User: The target is a DipZ thioredoxin-like C-terminal domain-containing protein from Actinomycetota: MPLNGFALDGVWRVADESATARGGSALEAHFQARRVFLVLSSKGNRRRAVRVLLDGRPVSAAEAGADVRDGRLEVAAQRLYRLVSLPEVEDRTLRLELPPDVTGYAFTFG

The starting nanobody, numbered sequentially like the target, is: DVQLVESGGGLVQPGGSLRLSCAASESISSFIYVAWYRQGPGEQRELVAVILDNGKIVYADSVKGRFTISRDNAKNMVYLLMSNLRPEDTAVYYCNRDEEGPWGQGTQVTVSS

Expert: All structures and binding changes here come from computational predictions of the interface, not from measurements.

User: Would aspartate in place of Ile32 in CDR1, with phenylalanine in place of Leu52 in CDR2, tighten or loosen the nanobody's grip?

Expert: Neither, the prediction suggests, so the starting design remains the current lead. Position 32 trades contact with target Phe37, Thr108 and Gly110 for a salt bridge to target Arg35. Phe52 keeps leucine's contact with target Thr108 and adds Leu80 and Ala106. Gains and losses may cancel.

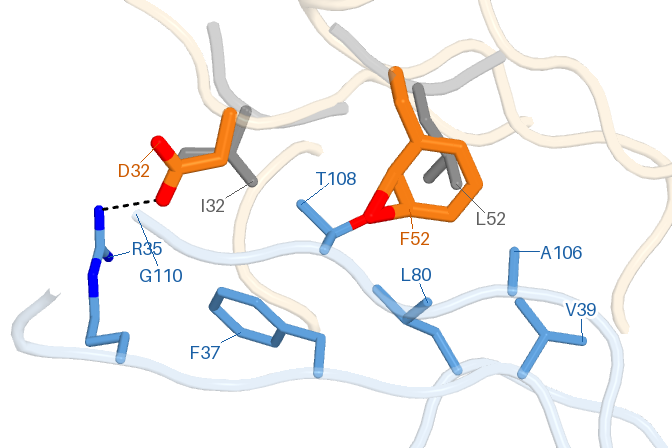
Aspartate in place of Ile32 and phenylalanine in place of Leu52 near target Arg35, Phe37 and Thr108, with old side chains gray, new ones orange and target residues blue. The close-ups each come from a single predicted structure, whose polar contacts are dashed; only those that persist from model to model count as bonds in the text.

User: Do proline in place of Asn54 and aspartate in place of Tyr59, both in CDR2, make a weaker binder?

Expert: No, a stronger one is predicted, and both edits carry forward. Asn54 grazes target Phe107, while proline makes no lasting contact. Asp59 hydrogen-bonds through backbone to target Gln78, which tyrosine only brushes, and binder Asp61 gains hydrogen bonds to target Gln78 and Tyr105. Either edit could be responsible.

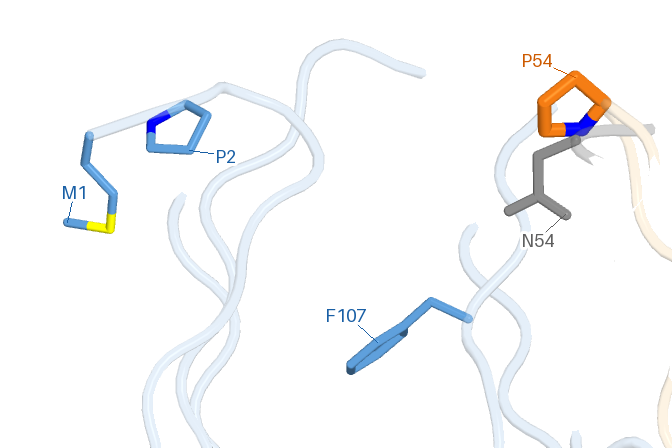
Proline in place of Asn54, near target Pro2 and Phe107.

User: What is the net effect of aspartate in place of Glu100 in CDR3?

Expert: A predicted gain, making this the current lead. Both acids form a salt bridge with target Arg82, though aspartate gives up glutamate's packing against it. The shorter side chain may hold the charge in place with less flexibility to lose.

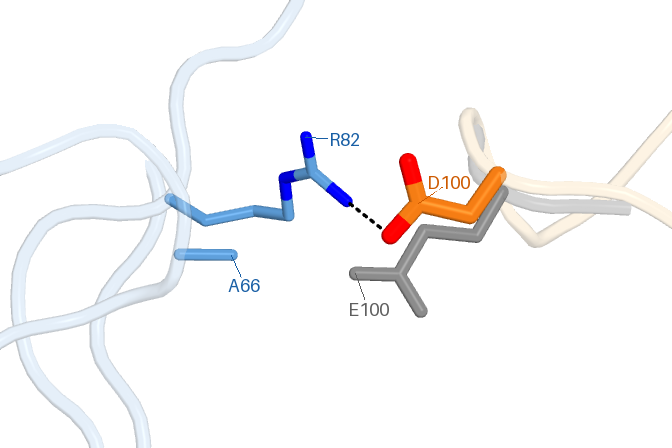
Aspartate in place of Glu100, near target Arg82.

User: With leucine in place of Ile32 and isoleucine in place of Leu52, does the nanobody hold on as well?

Expert: No, it is predicted to hold less well, so both are dropped. Position 32 keeps target Phe37 and Gly110 but loses Thr108. Position 52 keeps target Thr108 but loses Val39 and Ala106. These edits only move a branch, so shape seems to matter beyond hydrophobicity.

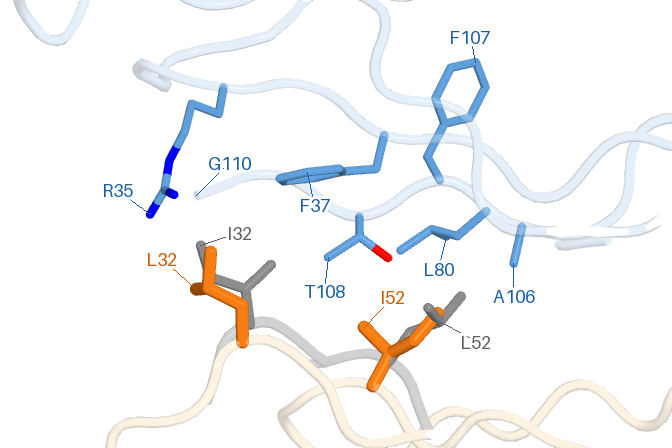
Leucine in place of Ile32 and isoleucine in place of Leu52, near target Phe37, Ala106 and Thr108.

User: Is binding lost with histidine in place of Lys56 in CDR2 and aspartate in place of Glu99 in CDR3?

Expert: Yes, predicted binding declines, and neither is kept. Lys56 pairs with target Glu17 and rests against Ala106, whereas the shorter, mostly neutral histidine only skims Ala106. Asp99 turns a faint contact with target Arg79 into a salt bridge, which apparently cannot compensate.

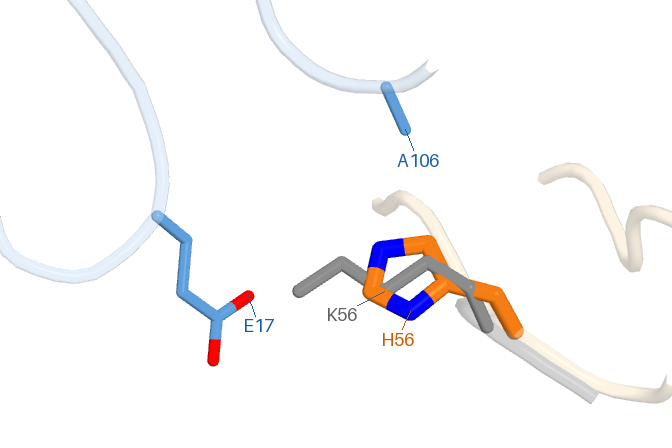
Histidine in place of Lys56, near target Glu17 and Ala106.

User: Would restoring asparagine in place of Pro54 tighten or loosen the grip?

Expert: Loosen it, by prediction, so proline stays. Neither residue touches the target steadily, but binder Leu52 loses target Ala106, and backbone hydrogen bonds from binder Ile32 and Asp53 to target Thr108 disappear, though Asp53 bonds to it another way. The effect may come through loop shape.

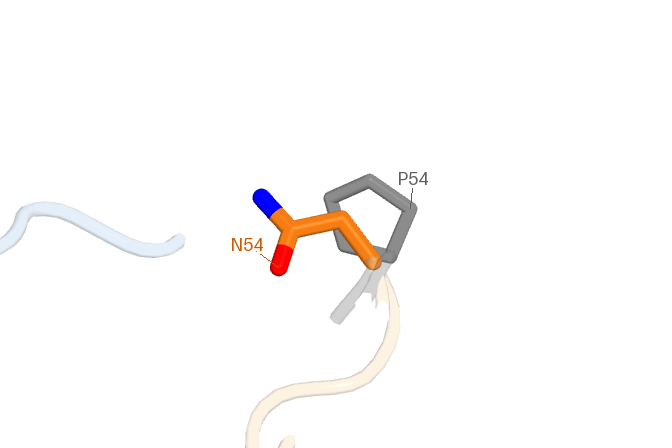
Asparagine in place of Pro54, with no target residue close enough to draw.

User: Do glutamate in place of Ile32 and tyrosine in place of Asp59 make a weaker binder?

Expert: Yes, weaker in the prediction, and the current lead stands. Glu32 forms a salt bridge with target Arg35 and keeps Phe37, but loses Thr108 and Gly110. Either residue at 59 only brushes target Gln78. Binder Leu52 also loses target Ala106 and Thr108, so lost packing may outweigh the new charge pair.

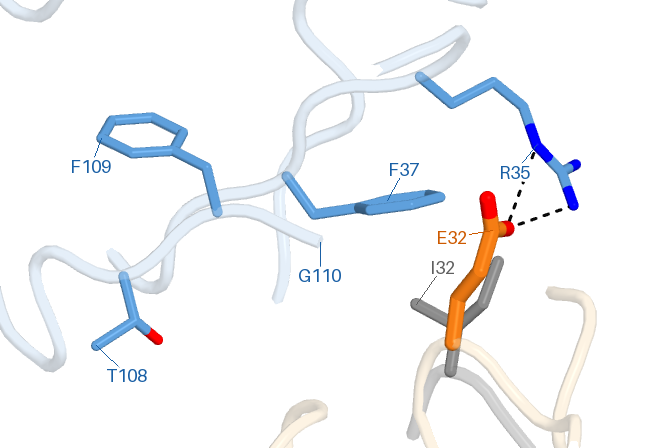
Glutamate in place of Ile32, near target Arg35, Phe37 and Thr108.

User: What is the net effect of tyrosine in place of Leu52?

Expert: A large predicted loss, so leucine stays. Leucine nestles against target Val39, Ala106 and Thr108, while the tyrosine variant has no reliable bound arrangement. Phenylalanine is tolerated in the earlier pair, so the hydroxyl may be the trouble, though the surrounding sequence differs too.

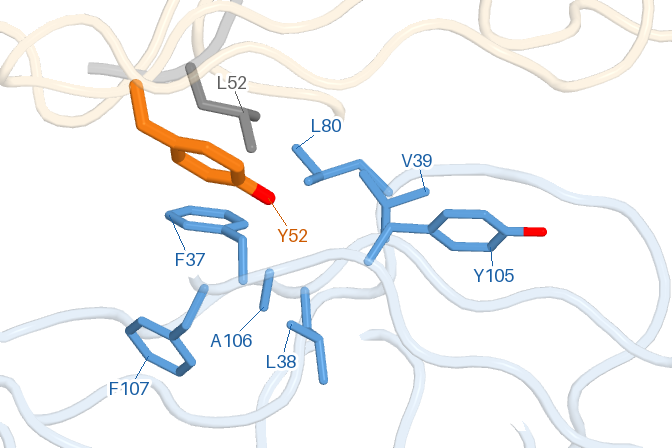
Tyrosine in place of Leu52, near target Val39, Leu80 and Ala106.

User: Does the variant with isoleucine in place of Val50, in CDR2, hold on as well?

Expert: Yes, and even better by prediction, so it becomes the current lead. Valine hardly reaches target Val39, whereas isoleucine sits against target Leu80. Its extra carbon plausibly fills a hydrophobic gap. Binder Glu99 also gains a salt bridge with target Arg79.

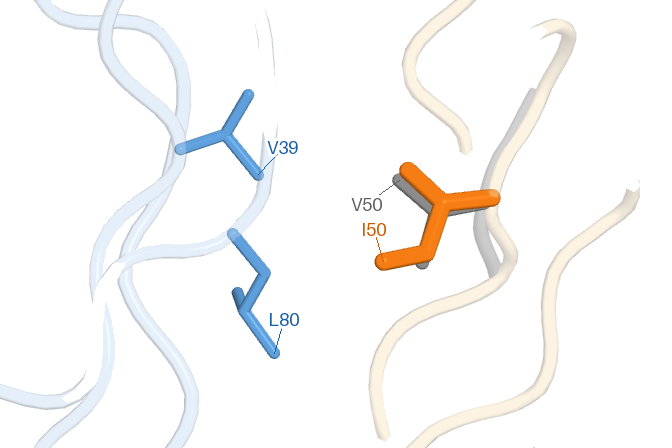
Isoleucine in place of Val50, near target Val39 and Leu80.

User: Is binding lost with leucine in place of Tyr33 in CDR1?

Expert: Yes, predicted binding falls sharply, and tyrosine stays. Both residues touch target Leu80, but binder Leu52 and Val58 lose target Val39, and framework Leu47 loses target Gln78. The ring may help seat the whole binding face.

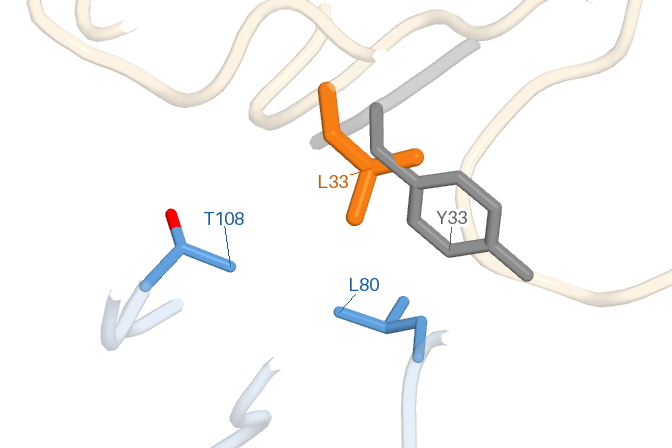
Leucine in place of Tyr33, near target Leu80 and Thr108.

User: Would tyrosine in place of Ile32 tighten or loosen the grip?

Expert: Loosen it greatly, the prediction says, so it is dropped. Tyrosine keeps target Phe37 and Gly110 and adds Arg35, while binder Glu99 loses its salt bridge to target Arg79. The local contacts don't explain so large a loss.

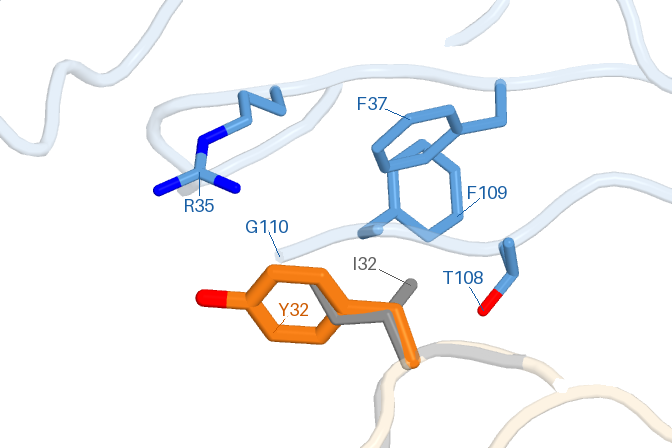
Tyrosine in place of Ile32, near target Arg35, Phe37 and Gly110.

User: Do phenylalanine in place of Ile32 and asparagine in place of Asp100 make a weaker binder?

Expert: Yes, a far weaker one is predicted, and neither is kept. Position 32 exchanges target Phe37 for Arg35, and uncharged Asn100 cannot keep the salt bridge to target Arg82. Both could contribute.

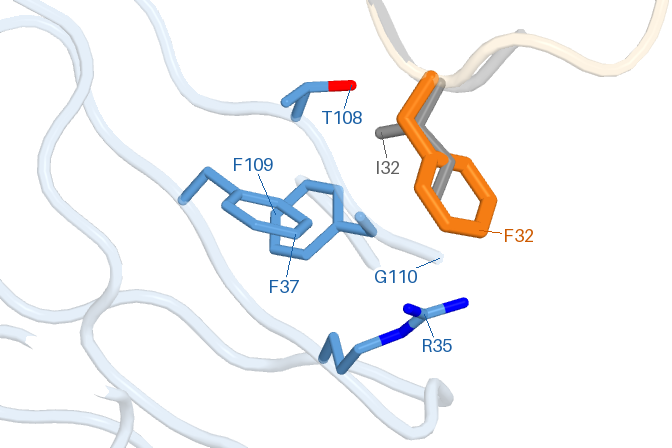
Phenylalanine in place of Ile32, near target Arg35, Phe37 and Gly110.

User: What is the net effect of lysine in place of Ile32?

Expert: A large predicted loss, so isoleucine stays. Lysine keeps target Gly110 but loses the hydrophobic contact with Phe37. Its positive charge probably also sits poorly near target Arg35.

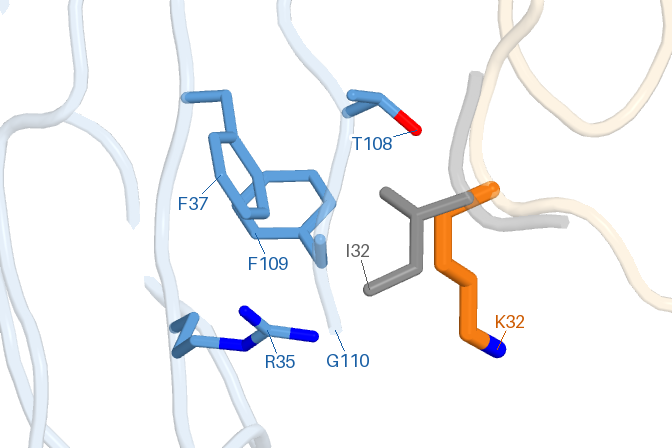
Lysine in place of Ile32, near target Arg35, Phe37 and Gly110.

User: With alanine in place of Val58 in CDR2 and leucine in place of Asp100, does the nanobody hold on as well?

Expert: No, its predicted hold is far poorer, and both are discarded. No dependable complex emerges. Alanine trims the side chain lying against target Val39 and Tyr105, and leucine removes the charge that pairs with target Arg82, but their effects cannot be separated.

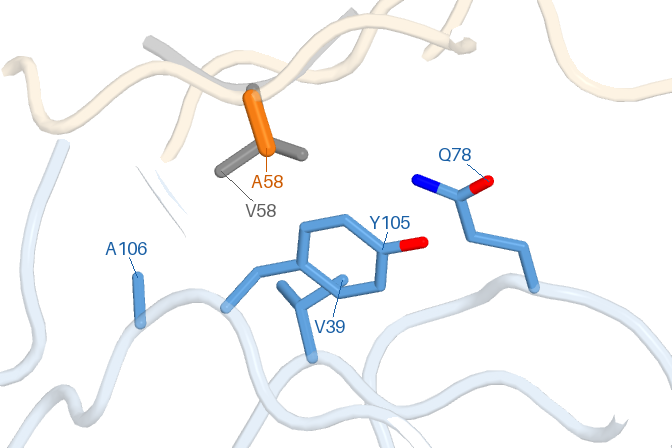
Alanine in place of Val58, near target Val39 and Tyr105.

User: Is binding lost with threonine in place of Val58?

Expert: Yes, predicted binding drops steeply, so valine stays. Threonine keeps target Tyr105, but both it and binder Leu52 lose target Val39. Threonine is nearly valine's shape, which suggests that a hydroxyl is unwelcome on this hydrophobic patch.

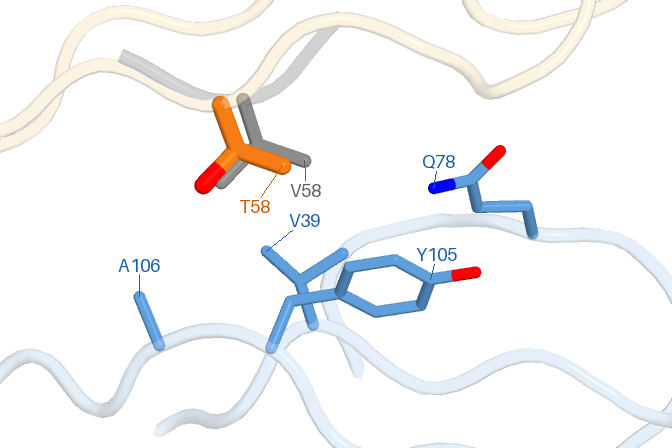
Threonine in place of Val58, near target Val39 and Tyr105.

User: Would valine in place of Leu52 and glutamate in place of Asp100 tighten or loosen the grip?

Expert: Loosen it considerably, by prediction, leaving the current lead unchanged. Like isoleucine, the shorter valine keeps target Thr108 but misses Val39 and Ala106. Glu100 retains the salt bridge to target Arg82, yet reverses an earlier favorable edit, so both may cost something.

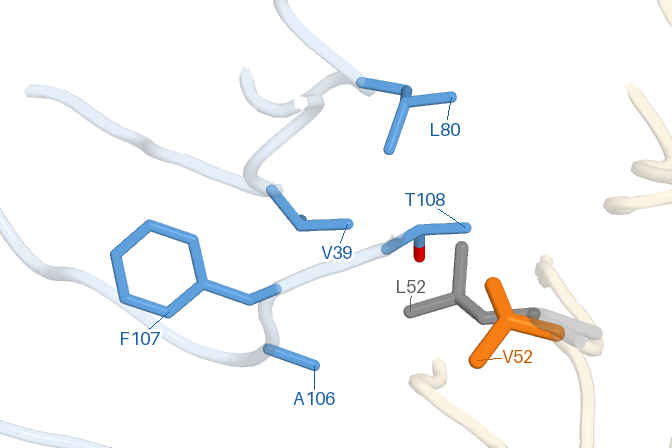
Valine in place of Leu52, near target Val39, Ala106 and Thr108.

User: With Ile50 now present, does asparagine in place of Pro54 make a weaker binder?

Expert: No, a stronger one is predicted, and it carries forward. Where proline makes no lasting contact, asparagine now hydrogen-bonds to the backbone of target Phe107, and binder Ile50 also reaches target Val39. The same edit is unfavorable alongside Val50, so Ile50 may seat the loop where this bond can form.

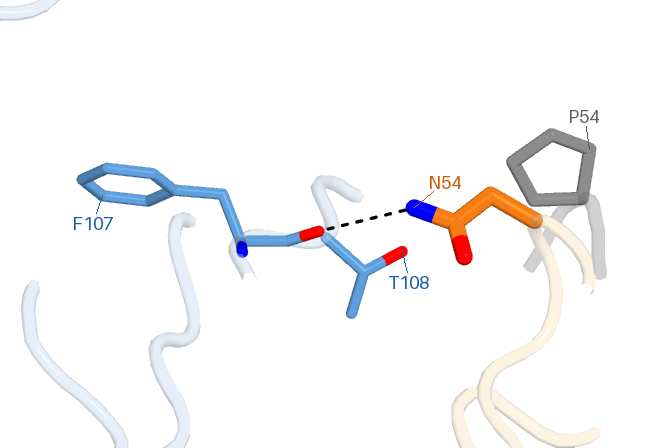
Asparagine in place of Pro54, near target Phe107 and Thr108.

User: What is the net effect of arginine in place of Lys56 and tyrosine in place of Asp59?

Expert: A predicted gain, and both join the current lead. Arginine keeps lysine's contact with target Ala106 and extends to Pro2, while position 59 still only grazes target Gln78. Arginine's longer reach is a plausible cause, but neither edit appears alone.

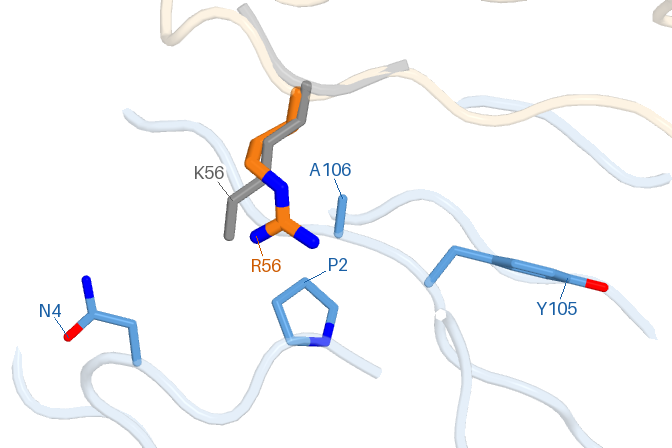
Arginine in place of Lys56, near target Pro2 and Ala106.

User: With phenylalanine in place of Leu52 and leucine in place of Val58, does the nanobody hold on as well?

Expert: No, it is predicted to hold far less well, so both are dropped. Phe52 trades target Val39 and Ala106 for Leu80, while Leu58 keeps target Val39 and Tyr105. The nanobody shifts, and binder Asp53 and Asn54 lose their hydrogen bonds to target Thr108 and Phe107. Enlarging both side chains may crowd the patch.

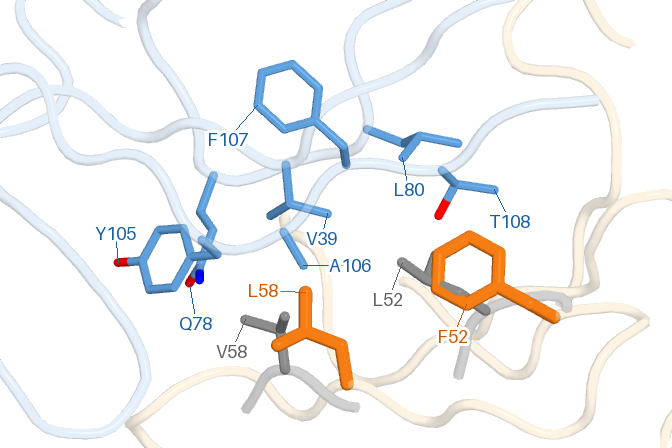
Phenylalanine in place of Leu52 and leucine in place of Val58, near target Val39, Leu80 and Tyr105.

User: Which design comes out best overall?

Expert: The current lead, with isoleucine in place of Val50, arginine in place of Lys56 and aspartate in place of Glu100. It has a confidently modelled interface and is predicted to bind far better than the start: DVQLVESGGGLVQPGGSLRLSCAASESISSFIYVAWYRQGPGEQRELVAIILDNGRIVYADSVKGRFTISRDNAKNMVYLLMSNLRPEDTAVYYCNRDEDGPWGQGTQVTVSS

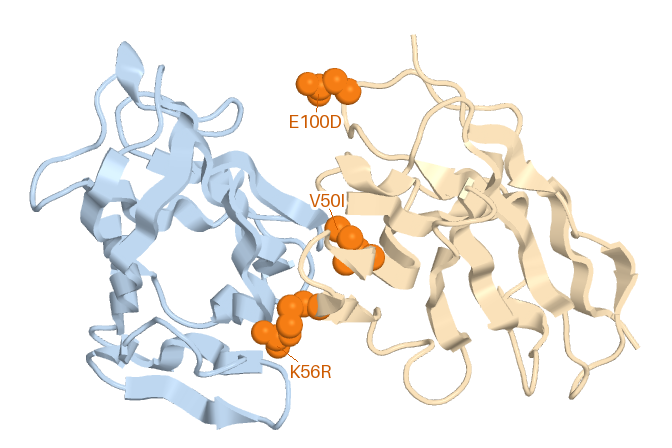
The final complex, with the target pale blue, the binder pale orange and side chains that differ from the start as orange spheres.

User: What does this target want from a binder?

Expert: The predictions favor closely fitted hydrophobic side chains on its strands: binder Ile32 against target Phe37, Tyr33 against Leu80, and Ile50, Leu52 and Val58 around Val39. Around that core, they favor binder Asp53 and, given Ile50, Asn54 hydrogen-bonding to target Thr108 and Phe107, a short acid at 100 for target Arg82, and probably a long basic residue at 56.

They disfavor lysine or aromatic rings at 32, leucine at 33, tyrosine at 52 and a hydroxyl at 58. On evidence from paired edits only, they also disfavor valine or isoleucine at 52, enlarging 52 and 58 together, and removing the charge at 100. A new salt bridge that comes with lost packing brings no predicted gain in these variants.